The target was a DUF3885 domain-containing protein from Clostridium. Its site combined hydrophobic and aromatic side chains on strands with neighbouring loops and helices rich in charged residues.

Target sequence: MTVNQFKEDTITNDLSFFYRDKEYFIFLLNDGYHVGQYDDESNEKVFGKYKDIDKNFNDMIENWFIEDKLLKNIINEIKINY

Starting antibody Fv: VH: DVQLQESGPSLVKPSQTLSLTCSVTGDSGPIGFWSWIRKFPGNRLEYMGYVSLFGKTDYNPSLKSRISITRDTSKNQYYLDLNSVTTEDTATYYCANIRRGYWGQGTLVTVSA VL: DIVLTQSPATLSVTPGNSVSLSCRASQSVNNFLHWYQQKSHESPRLLIKYASYRLSGIPSRFSGSGSGTDFTLSINSVETEDFGMYFCQQSDQGGPTFGGGTKLEIK

A model of the two together, with the target as the first chain:
């Protein structure tokens, strides 16, 4: 999937994805992207505390590490659960 | 397809507690924020509150002293309790995932002596 | 509290013609404004999120525009199935608030 398609999916859905047998969530709220791992409430993070969805999205994909990899670098490896 | 179904009484007396259940079925995908919204006579919509996957709640300040939204994840059910109702609480009540655009068909609750 | 004012309250249109529905916020909601359709005896149906993002399955004749305080829902070539109520909803501040609606009816 393209980065733009992924971005639109995060805007129109509360979504989750699988990466290496773990499931993660992405919720776009009014104070940014709230993200985390389903089984680990303590790992919830908030990215892009802007009133600009594009800036919020870029902050998330460029700064969220999943298994020591940036989200932007694994978009083609994740399995979206819509 | 995700389906939401409200159930509960259609008539409640003033001062009682209005209790409704939302049952969610189908492939729901990611768990998010499950809300209750009501529509008054005259088509005004009012957000009441939500409960999230981790049990966090958010309530409309106008209802904060009277409302409770809870969940039973084993049954995939979400509950609304609204205490001390008056005739002004007469409305059609919806459960919804507002953010994903999923709404139940709504249930009319009349508060009348 | 953010008040959303929709105009007109009622809009009469002949099928095939195009219309625009207005939603004005009492203060800026940035792009955190969403559009719903509700037909008689049906639940609300989300059409557009964040001013302009049309949901999957929504006909391309529906489009949204605007930011800040002024928002528009446009329907090109209205079809008979489009008649009903349209609501805007903001998610920028506080809990969600809804506009009073515009009734789209056959002329």
């Amino acid at each position: 999937m393209t980065v733009n398609q992924f971005k639109e999916d995060t805007i129109t859905n509360d979504l989750s994805f699988f990466y290496r047998d773990k499931e993660y969530f992405i919720f776009l709220l009014n104070d940014g992207y709230h993200v985390g791992q389903y089984d680990d409430e303590s790992n919830e993070k908030v990215f892009g505390k802007y009133k600009d969805i594009d800036k919020n999205f870029n902050d998330m994909i460029e700064n969220w590490f999943i298994e020591d990899k940036l989200l932007k670098n694994i978009i083609n490896e994740i399995k979206i659960n819509y | 397809d995700v389906q939401l179904q409200e159930s509960g009484p259609s008539l409640v007396k003033p001062s009682q507690t209005l209790s409704l259940t939302c049952s969610v079925t189908g492939d729901s995908g990611p768990i998010g924020f499950w809300s209750w919204i009501r529509k008054f006579p005259g088509n005004r919509l009012e957000y009441m509150g939500y409960v999230s996957l981790f049990g966090k709640t958010d309530y409309n300040p106008s209802l904060k002293s009277r409302i409770s939204i809870t969940r039973d994840t084993s049954k995939n059910q979400y509950y609304l309790d609204l205490n001390s109702v008056t005739t002004e609480d007469t409305a059609t009540y919806y459960c919804a995932n507002i953010r994903r655009g999923y709404w139940g068909q709504g249930t009319l609750v009349t508060v009348s002596a | 509290d953010i008040v959303l004012t929709q105009s007109p309250a009622t809009l009469s249109v002949t099928p095939g013609n195009s219309v625009s529905l207005s939603c004005r916020a009492s203060q800026s909601v940035n792009n955190f404004l969403h559009w719903y359709q509700q037909k008689s005896h049906e639940s609300p149906r989300l059409l557009i999120k964040y001013a302009s993002y049309r949901l999957s399955g929504i006909p391309s004749r529906f489009s949204g525009s605007g930011s800040g305080t002024d928002f528009t829902l446009s329907i090109n070539s209205v079809e008979t199935e489009d008649f009903g109520m349209y609501f805007c909803q903001q998610s920028d501040q506080g809990g969600p608030t809804f506009g009073g609606g515009t009734k789209l009816e056959i002329k």

Binder residues are marked HC (heavy chain) or LC (light chain), unmarked residues belong to the target, and numbering runs sequentially along each chain. All structures and effects on binding were computed, not measured in a laboratory. Each variant was built on the template, the best design so far.

## Variant 1

LC L55F replaced a CDR-L2 leucine that grazed T12. Predicted affinity sank below the template's. The phenylalanine made no closer contact, while LC F32 lost its packing against K51, so the bulkier ring may have disturbed the light chain's seating.

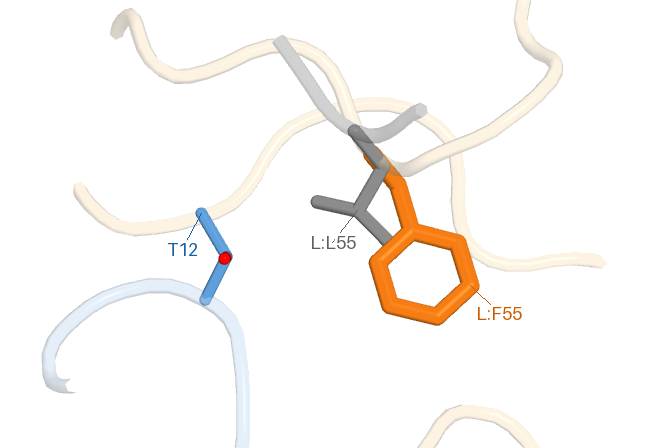
LC L55F beside T12, with the old side chain gray, the new one orange and the target blue. These views use one predicted model apiece and draw its polar contacts as dashes; the text goes by what most predictions agree on, which may be fewer bonds.

## Variant 2

HC F54P removed a CDR-H2 ring that lay against F25 and E41. Versus the template, this was predicted to be a far weaker binder. It could not be placed reliably on the target. Proline probably both sacrificed aromatic packing and constrained the loop backbone.

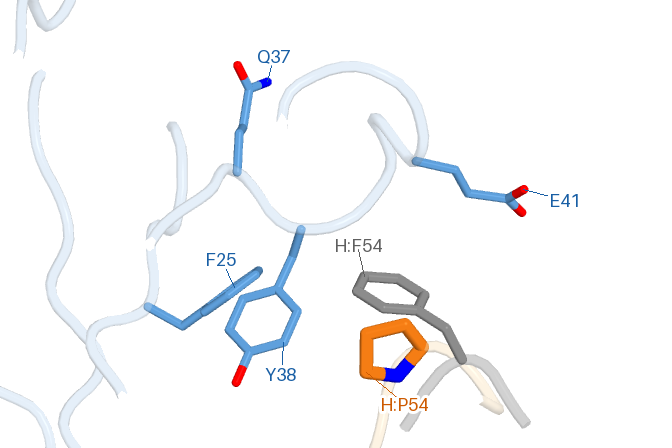
HC F54P near F25, Y38 and E41.

## Variant 3

HC R99W came with LC F32L and LC S91N. The arginine had formed a salt bridge with D14 and a hydrogen bond to the L28 backbone, the phenylalanine had touched N30 and K51, and the serine had skimmed N30. The predicted call was worse. No dependable pose emerged, leaving the responsible edit unclear.

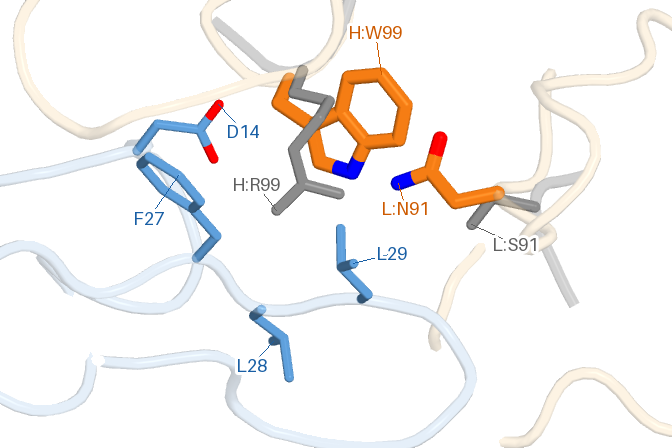
HC R99W and LC S91N, laid onto the template's pose near D14, F27, L28 and L29.

## Variant 4

HC G32L, HC S52E and HC L53I changed a glycine brushing D14 and F27, a serine without a steady partner, and a leucine against Y38. With these edits, the template was expected to be matched, and it stayed. The new leucine reached F27 and the isoleucine kept Y38, but the added contact brought no evident gain.

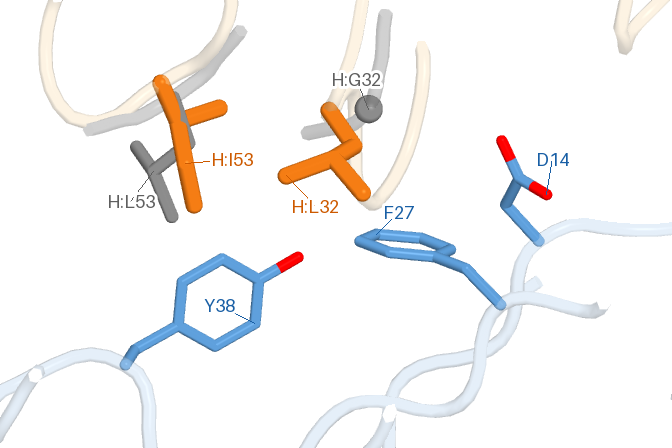
HC G32L and HC L53I near D14, F27 and Y38.

## Variant 5

HC D27S, HC I31N and LC S91H altered an unengaged aspartate, an isoleucine whose backbone hydrogen-bonded to Y38, and the serine near N30. Computed affinity fell far below the template's. The pose was uncertain, so contacts could not explain the drop.

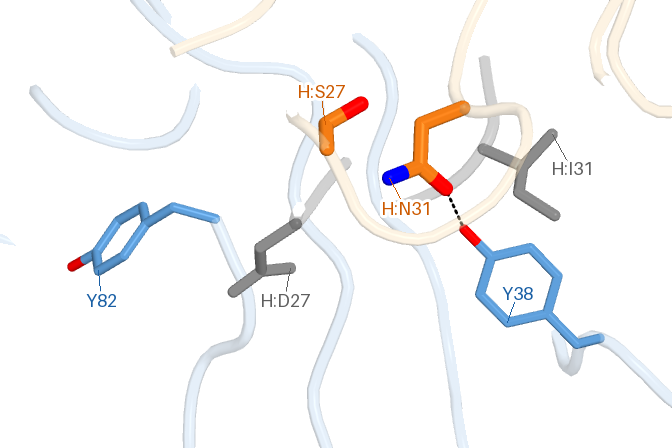
HC I31N and HC D27S near Y38 and Y82.

## Variant 6

HC F54P, LC Y53G and LC L55W replaced the ring against F25 and E41, a tyrosine against helical E8 and I11, and the leucine beside T12. The variant was modelled as much the weaker binder, with no settled pose. The proline alone had been very costly, so the light-chain edits could not be judged.

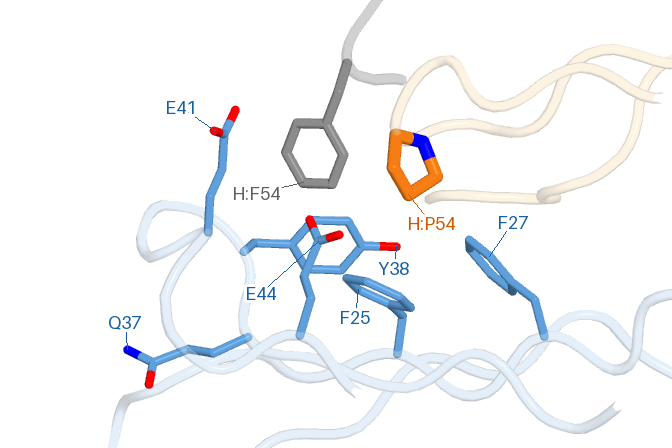
HC F54P amid F25, F27, Y38, E41 and E44.

## Variant 7

HC G29R, HC S52E and HC R99S changed a glycine skimming N81 and Y82, the unengaged serine, and the arginine contacting D14, L28 and L29. The predicted call was better, and this became the template.

HC R29 formed a salt bridge with E23 and lay against Y38, while HC S99 hydrogen-bonded to D14. HC E52 sat near the like-charged E44. The new ion pair may have outweighed that repulsion, although no edit was tested alone.

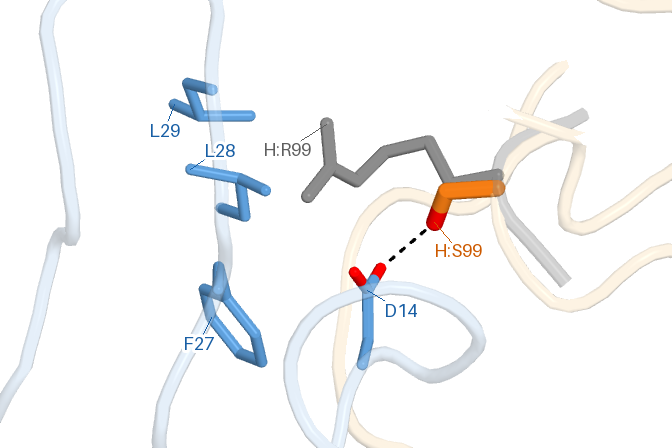
HC R99S near D14, F27, L28 and L29.

## Variant 8

HC L53S, LC N30T and LC F32G replaced a leucine against F25 and Y38, an asparagine against K51, and a ring against N30 and K51. The variant was expected to match the template, which was kept. None of the new residues held a steady contact. The pose shifted and HC R29 traded E23 for E44, which perhaps compensated.

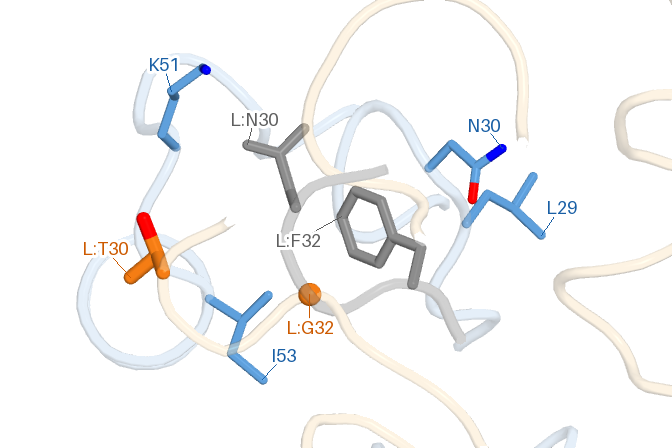
LC F32G and LC N30T near N30, K51 and I53.

## Variant 9

HC I31L, HC F54Y and LC N30S changed an isoleucine nestled among D14, L15, S16, F27 and Y38, the ring against F25, D40, E41 and E44, and the asparagine against K51. Predicted affinity stayed level, so the template remained. The leucine kept S16, F27 and Y38, the tyrosine kept E41, and the serine grazed K51. These conservative swaps apparently preserved enough packing.

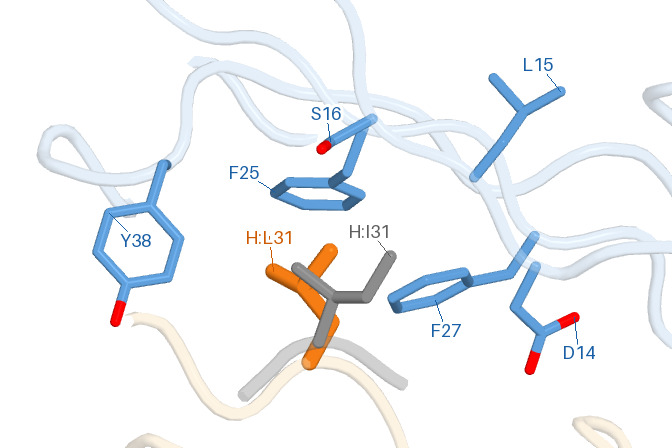
HC I31L among D14, L15, S16, F27 and Y38.

## Variant 10

HC F54L, LC N30K and LC Y50H altered the ring against F25, the asparagine against K51, and a tyrosine touching I11, L28 and I53. Versus the template, this was predicted to bind far more weakly. No reliable pose was found. Reduced aromatic surface and a lysine placed near K51 were both plausible causes.

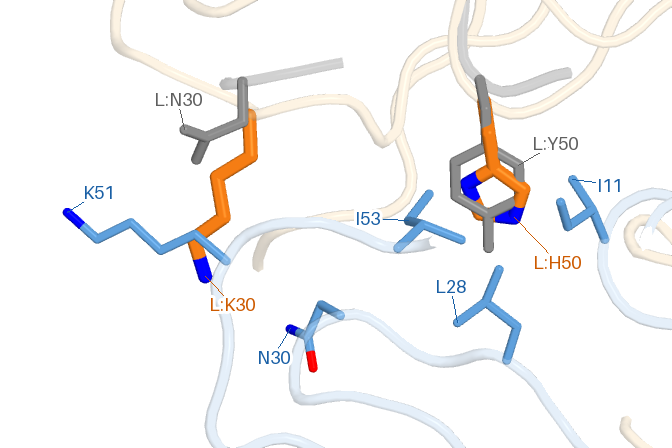
LC Y50H and LC N30K near I11, L28, K51 and I53.

## Variant 11

LC N31T changed a CDR-L1 asparagine at the edge of I53. The computed call was better, and the edit was carried forward. Threonine also only brushed I53, but the neighbouring LC F32 now packed against it. The branched side chain may have helped by shaping the loop.

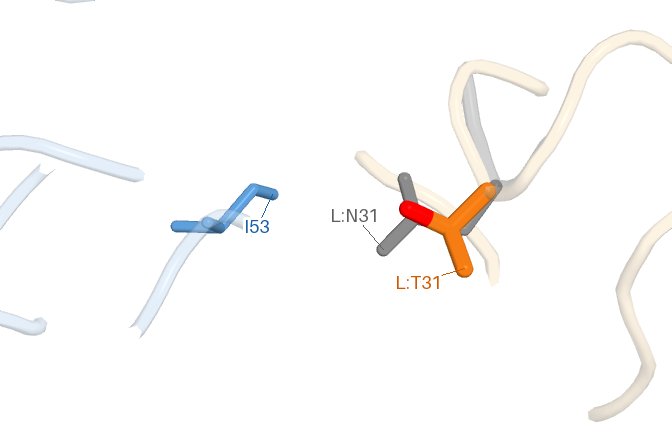
LC N31T beside I53.

## Variant 12

HC L53I, LC Q93T and LC G94S replaced the leucine against F25 and Y38, a glutamine grazing N30, and an unengaged glycine. With these edits, the template was predicted to be outperformed, and the variant took its place.

The isoleucine kept Y38, and both new CDR-L3 residues skimmed N30. Elsewhere, LC K49 gained a hydrogen bond to the I11 backbone and LC Y53 reached E8, while HC R29 lost packing. The benefit may have come from a small resettling of the whole interface.

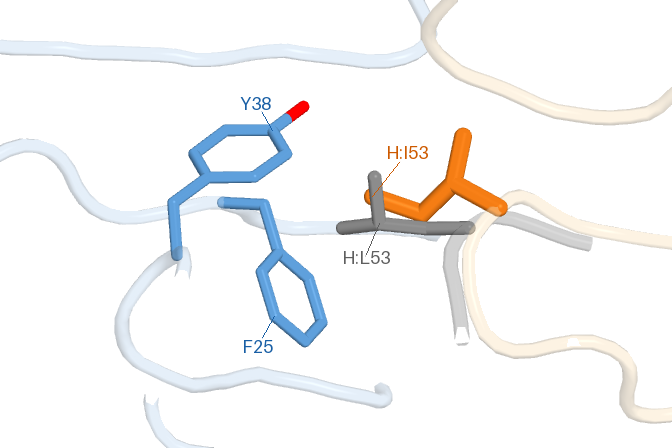
HC L53I beside F25 and Y38.

## Variant 13

LC L55N put a polar amide in place of the leucine grazing T12. Modelled affinity sank far below the template's. The asparagine still grazed T12, but LC Y53 moved from E8 to T12 and HC E52 neared E44. Since phenylalanine had also fared poorly, leucine's shape and hydrophobicity probably supported CDR-L2.

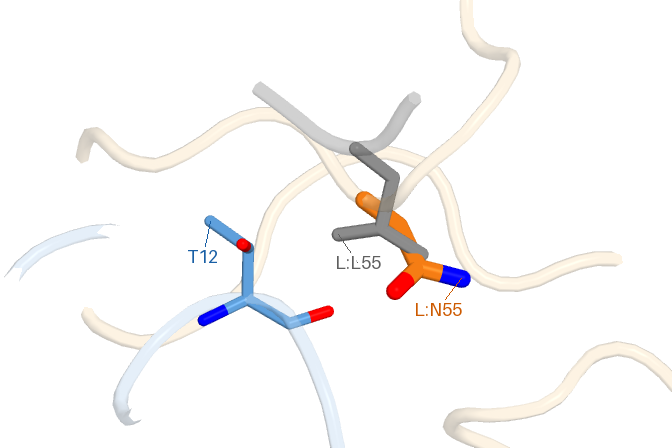
LC L55N beside T12.

## Variant 14

HC G32L, HC F33V and HC G101N changed the glycine brushing D14 and F27, a ring against D14, F27 and L29, and an unengaged glycine. The variant was predicted to be the stronger binder and became the template.

HC L32 packed among D14, F25, F27 and Y38, HC V33 kept F27, and HC Y50 reached L29, while HC N101 found no steady partner. HC G32L had brought no gain in variant 4, so any benefit from it probably depended on its surroundings, perhaps on a smaller neighbour.

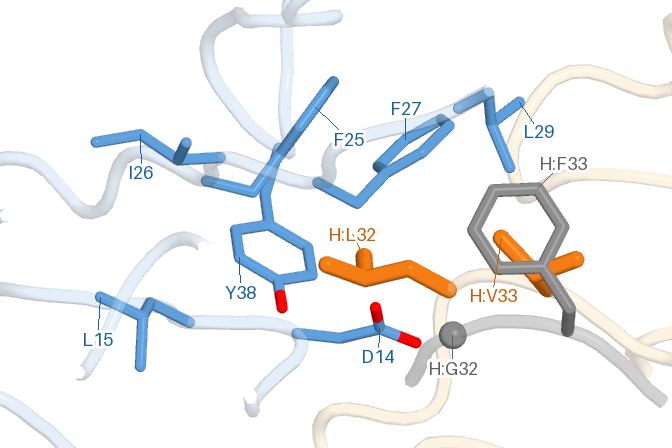
HC G32L and HC F33V among D14, F25, F27, L29 and Y38.

## Variant 15

HC P30K, LC A51T and LC S91A replaced a proline against Y38, an unengaged alanine, and a serine whose backbone hydrogen-bonded to N30. The predicted call was no difference, and the template stood. The lysine hydrogen-bonded to the Y82 backbone while the light chain loosened around N30, changes that may have cancelled.

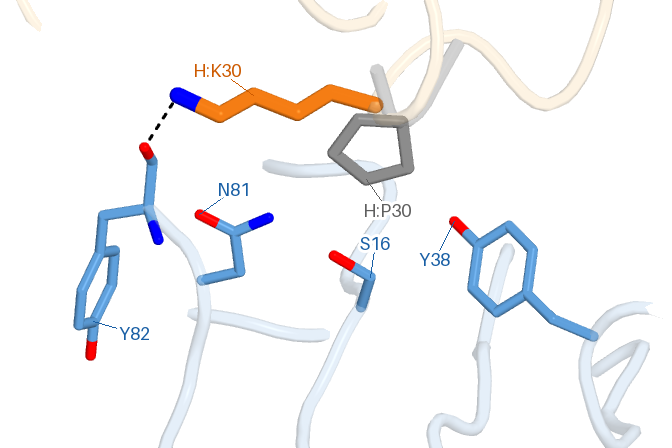
HC P30K near S16, Y38, N81 and Y82.

## Variant 16

HC P30R, HC E52R and LC N30S changed the proline against Y38, the glutamate by F27 and E44, and the asparagine now grazing K51. The template was expected to be matched and was retained. HC R30 formed a salt bridge with E23, HC R52 another with E44, and LC S30 hydrogen-bonded to the K51 backbone. The cost of stripping water from these groups may have offset their pairing.

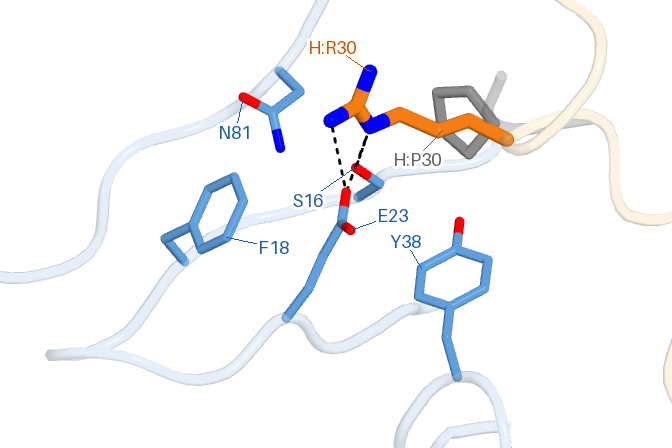
HC P30R near S16, E23, Y38 and N81.

## Variant 17

HC L32Y, HC F54Q and LC Y50H replaced the leucine among D14, F25, F27 and Y38, the ring against F25, E41 and E44, and the tyrosine against I11, L28 and I53. Predicted affinity dropped far below the template's.

HC Y32 gained S16 but lost D14 and F25, and HC Q54 left the glutamates. LC H50 kept its partners, though a smaller, more polar ring might cover them less well. The loss could not be assigned to one edit.

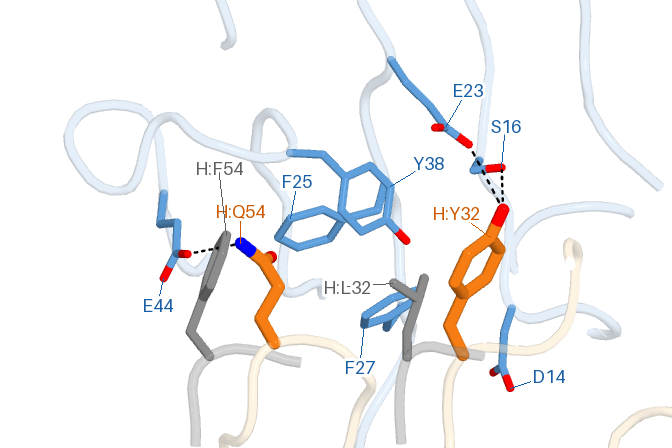
HC L32Y and HC F54Q near S16, F25, F27 and Y38.

## Variant 18

HC E52P, LC Y50R and LC D92N changed the glutamate against F27, the tyrosine against I11, L28 and I53, and an aspartate paired with K51. Versus the template, this was computed to be a far weaker binder. Proline kept F27, but arginine lost I11, asparagine gave up the salt bridge, and LC F32 left K51 and I53. A loosened light chain was the likely cause.

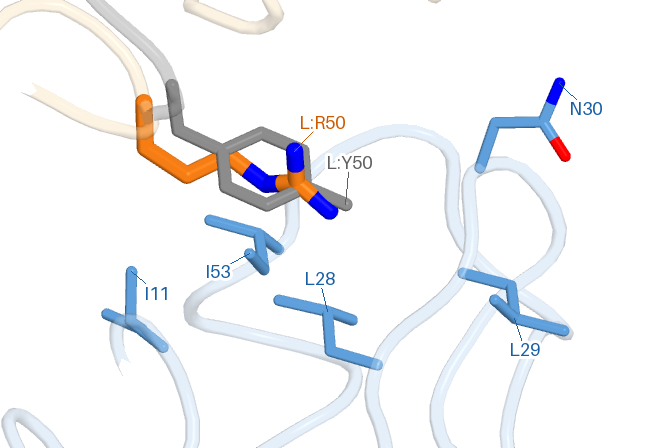
LC Y50R near I11, L28 and I53.

## What the predictions favored

The best design was variant 14, predicted to bind far better than the start. It carried HC G29R, HC G32L, HC F33V, HC S52E, HC L53I, HC R99S and HC G101N, together with LC N31T, LC Q93T and LC G94S.

Final sequences: VH: DVQLQESGPSLVKPSQTLSLTCSVTGDSRPILVWSWIRKFPGNRLEYMGYVEIFGKTDYNPSLKSRISITRDTSKNQYYLDLNSVTTEDTATYYCANISRNYWGQGTLVTVSA VL: DIVLTQSPATLSVTPGNSVSLSCRASQSVNTFLHWYQQKSHESPRLLIKYASYRLSGIPSRFSGSGSGTDFTLSINSVETEDFGMYFCQQSDTSGPTFGGGTKLEIK

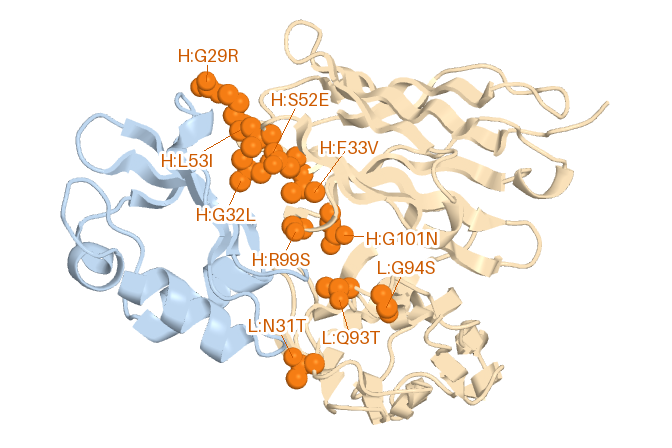
The final complex, with the target pale blue, the binder pale orange and the changed side chains as orange spheres.

In this confidently modelled interface, the predictions favored nonpolar cover for two patches. Aliphatic HC L32, HC V33 and HC I53, with aromatic HC F54, covered the F25, F27 and Y38 patch. The rings of LC F32, LC Y50 and LC Y53 covered the I11, L28 and I53 patch. Polar partners surrounded them: HC N97, HC S99 and HC R100 hydrogen-bonded to D14, HC K56 paired with E44, and LC D92 paired with K51.

The predictions most clearly disfavored proline at HC 54 and replacing LC L55 with a bulkier or polar residue. Every variant that replaced LC Y50 also fared badly, though always alongside other edits. Keeping those side chains was the favored course, and extra salt bridges did not guarantee a predicted gain.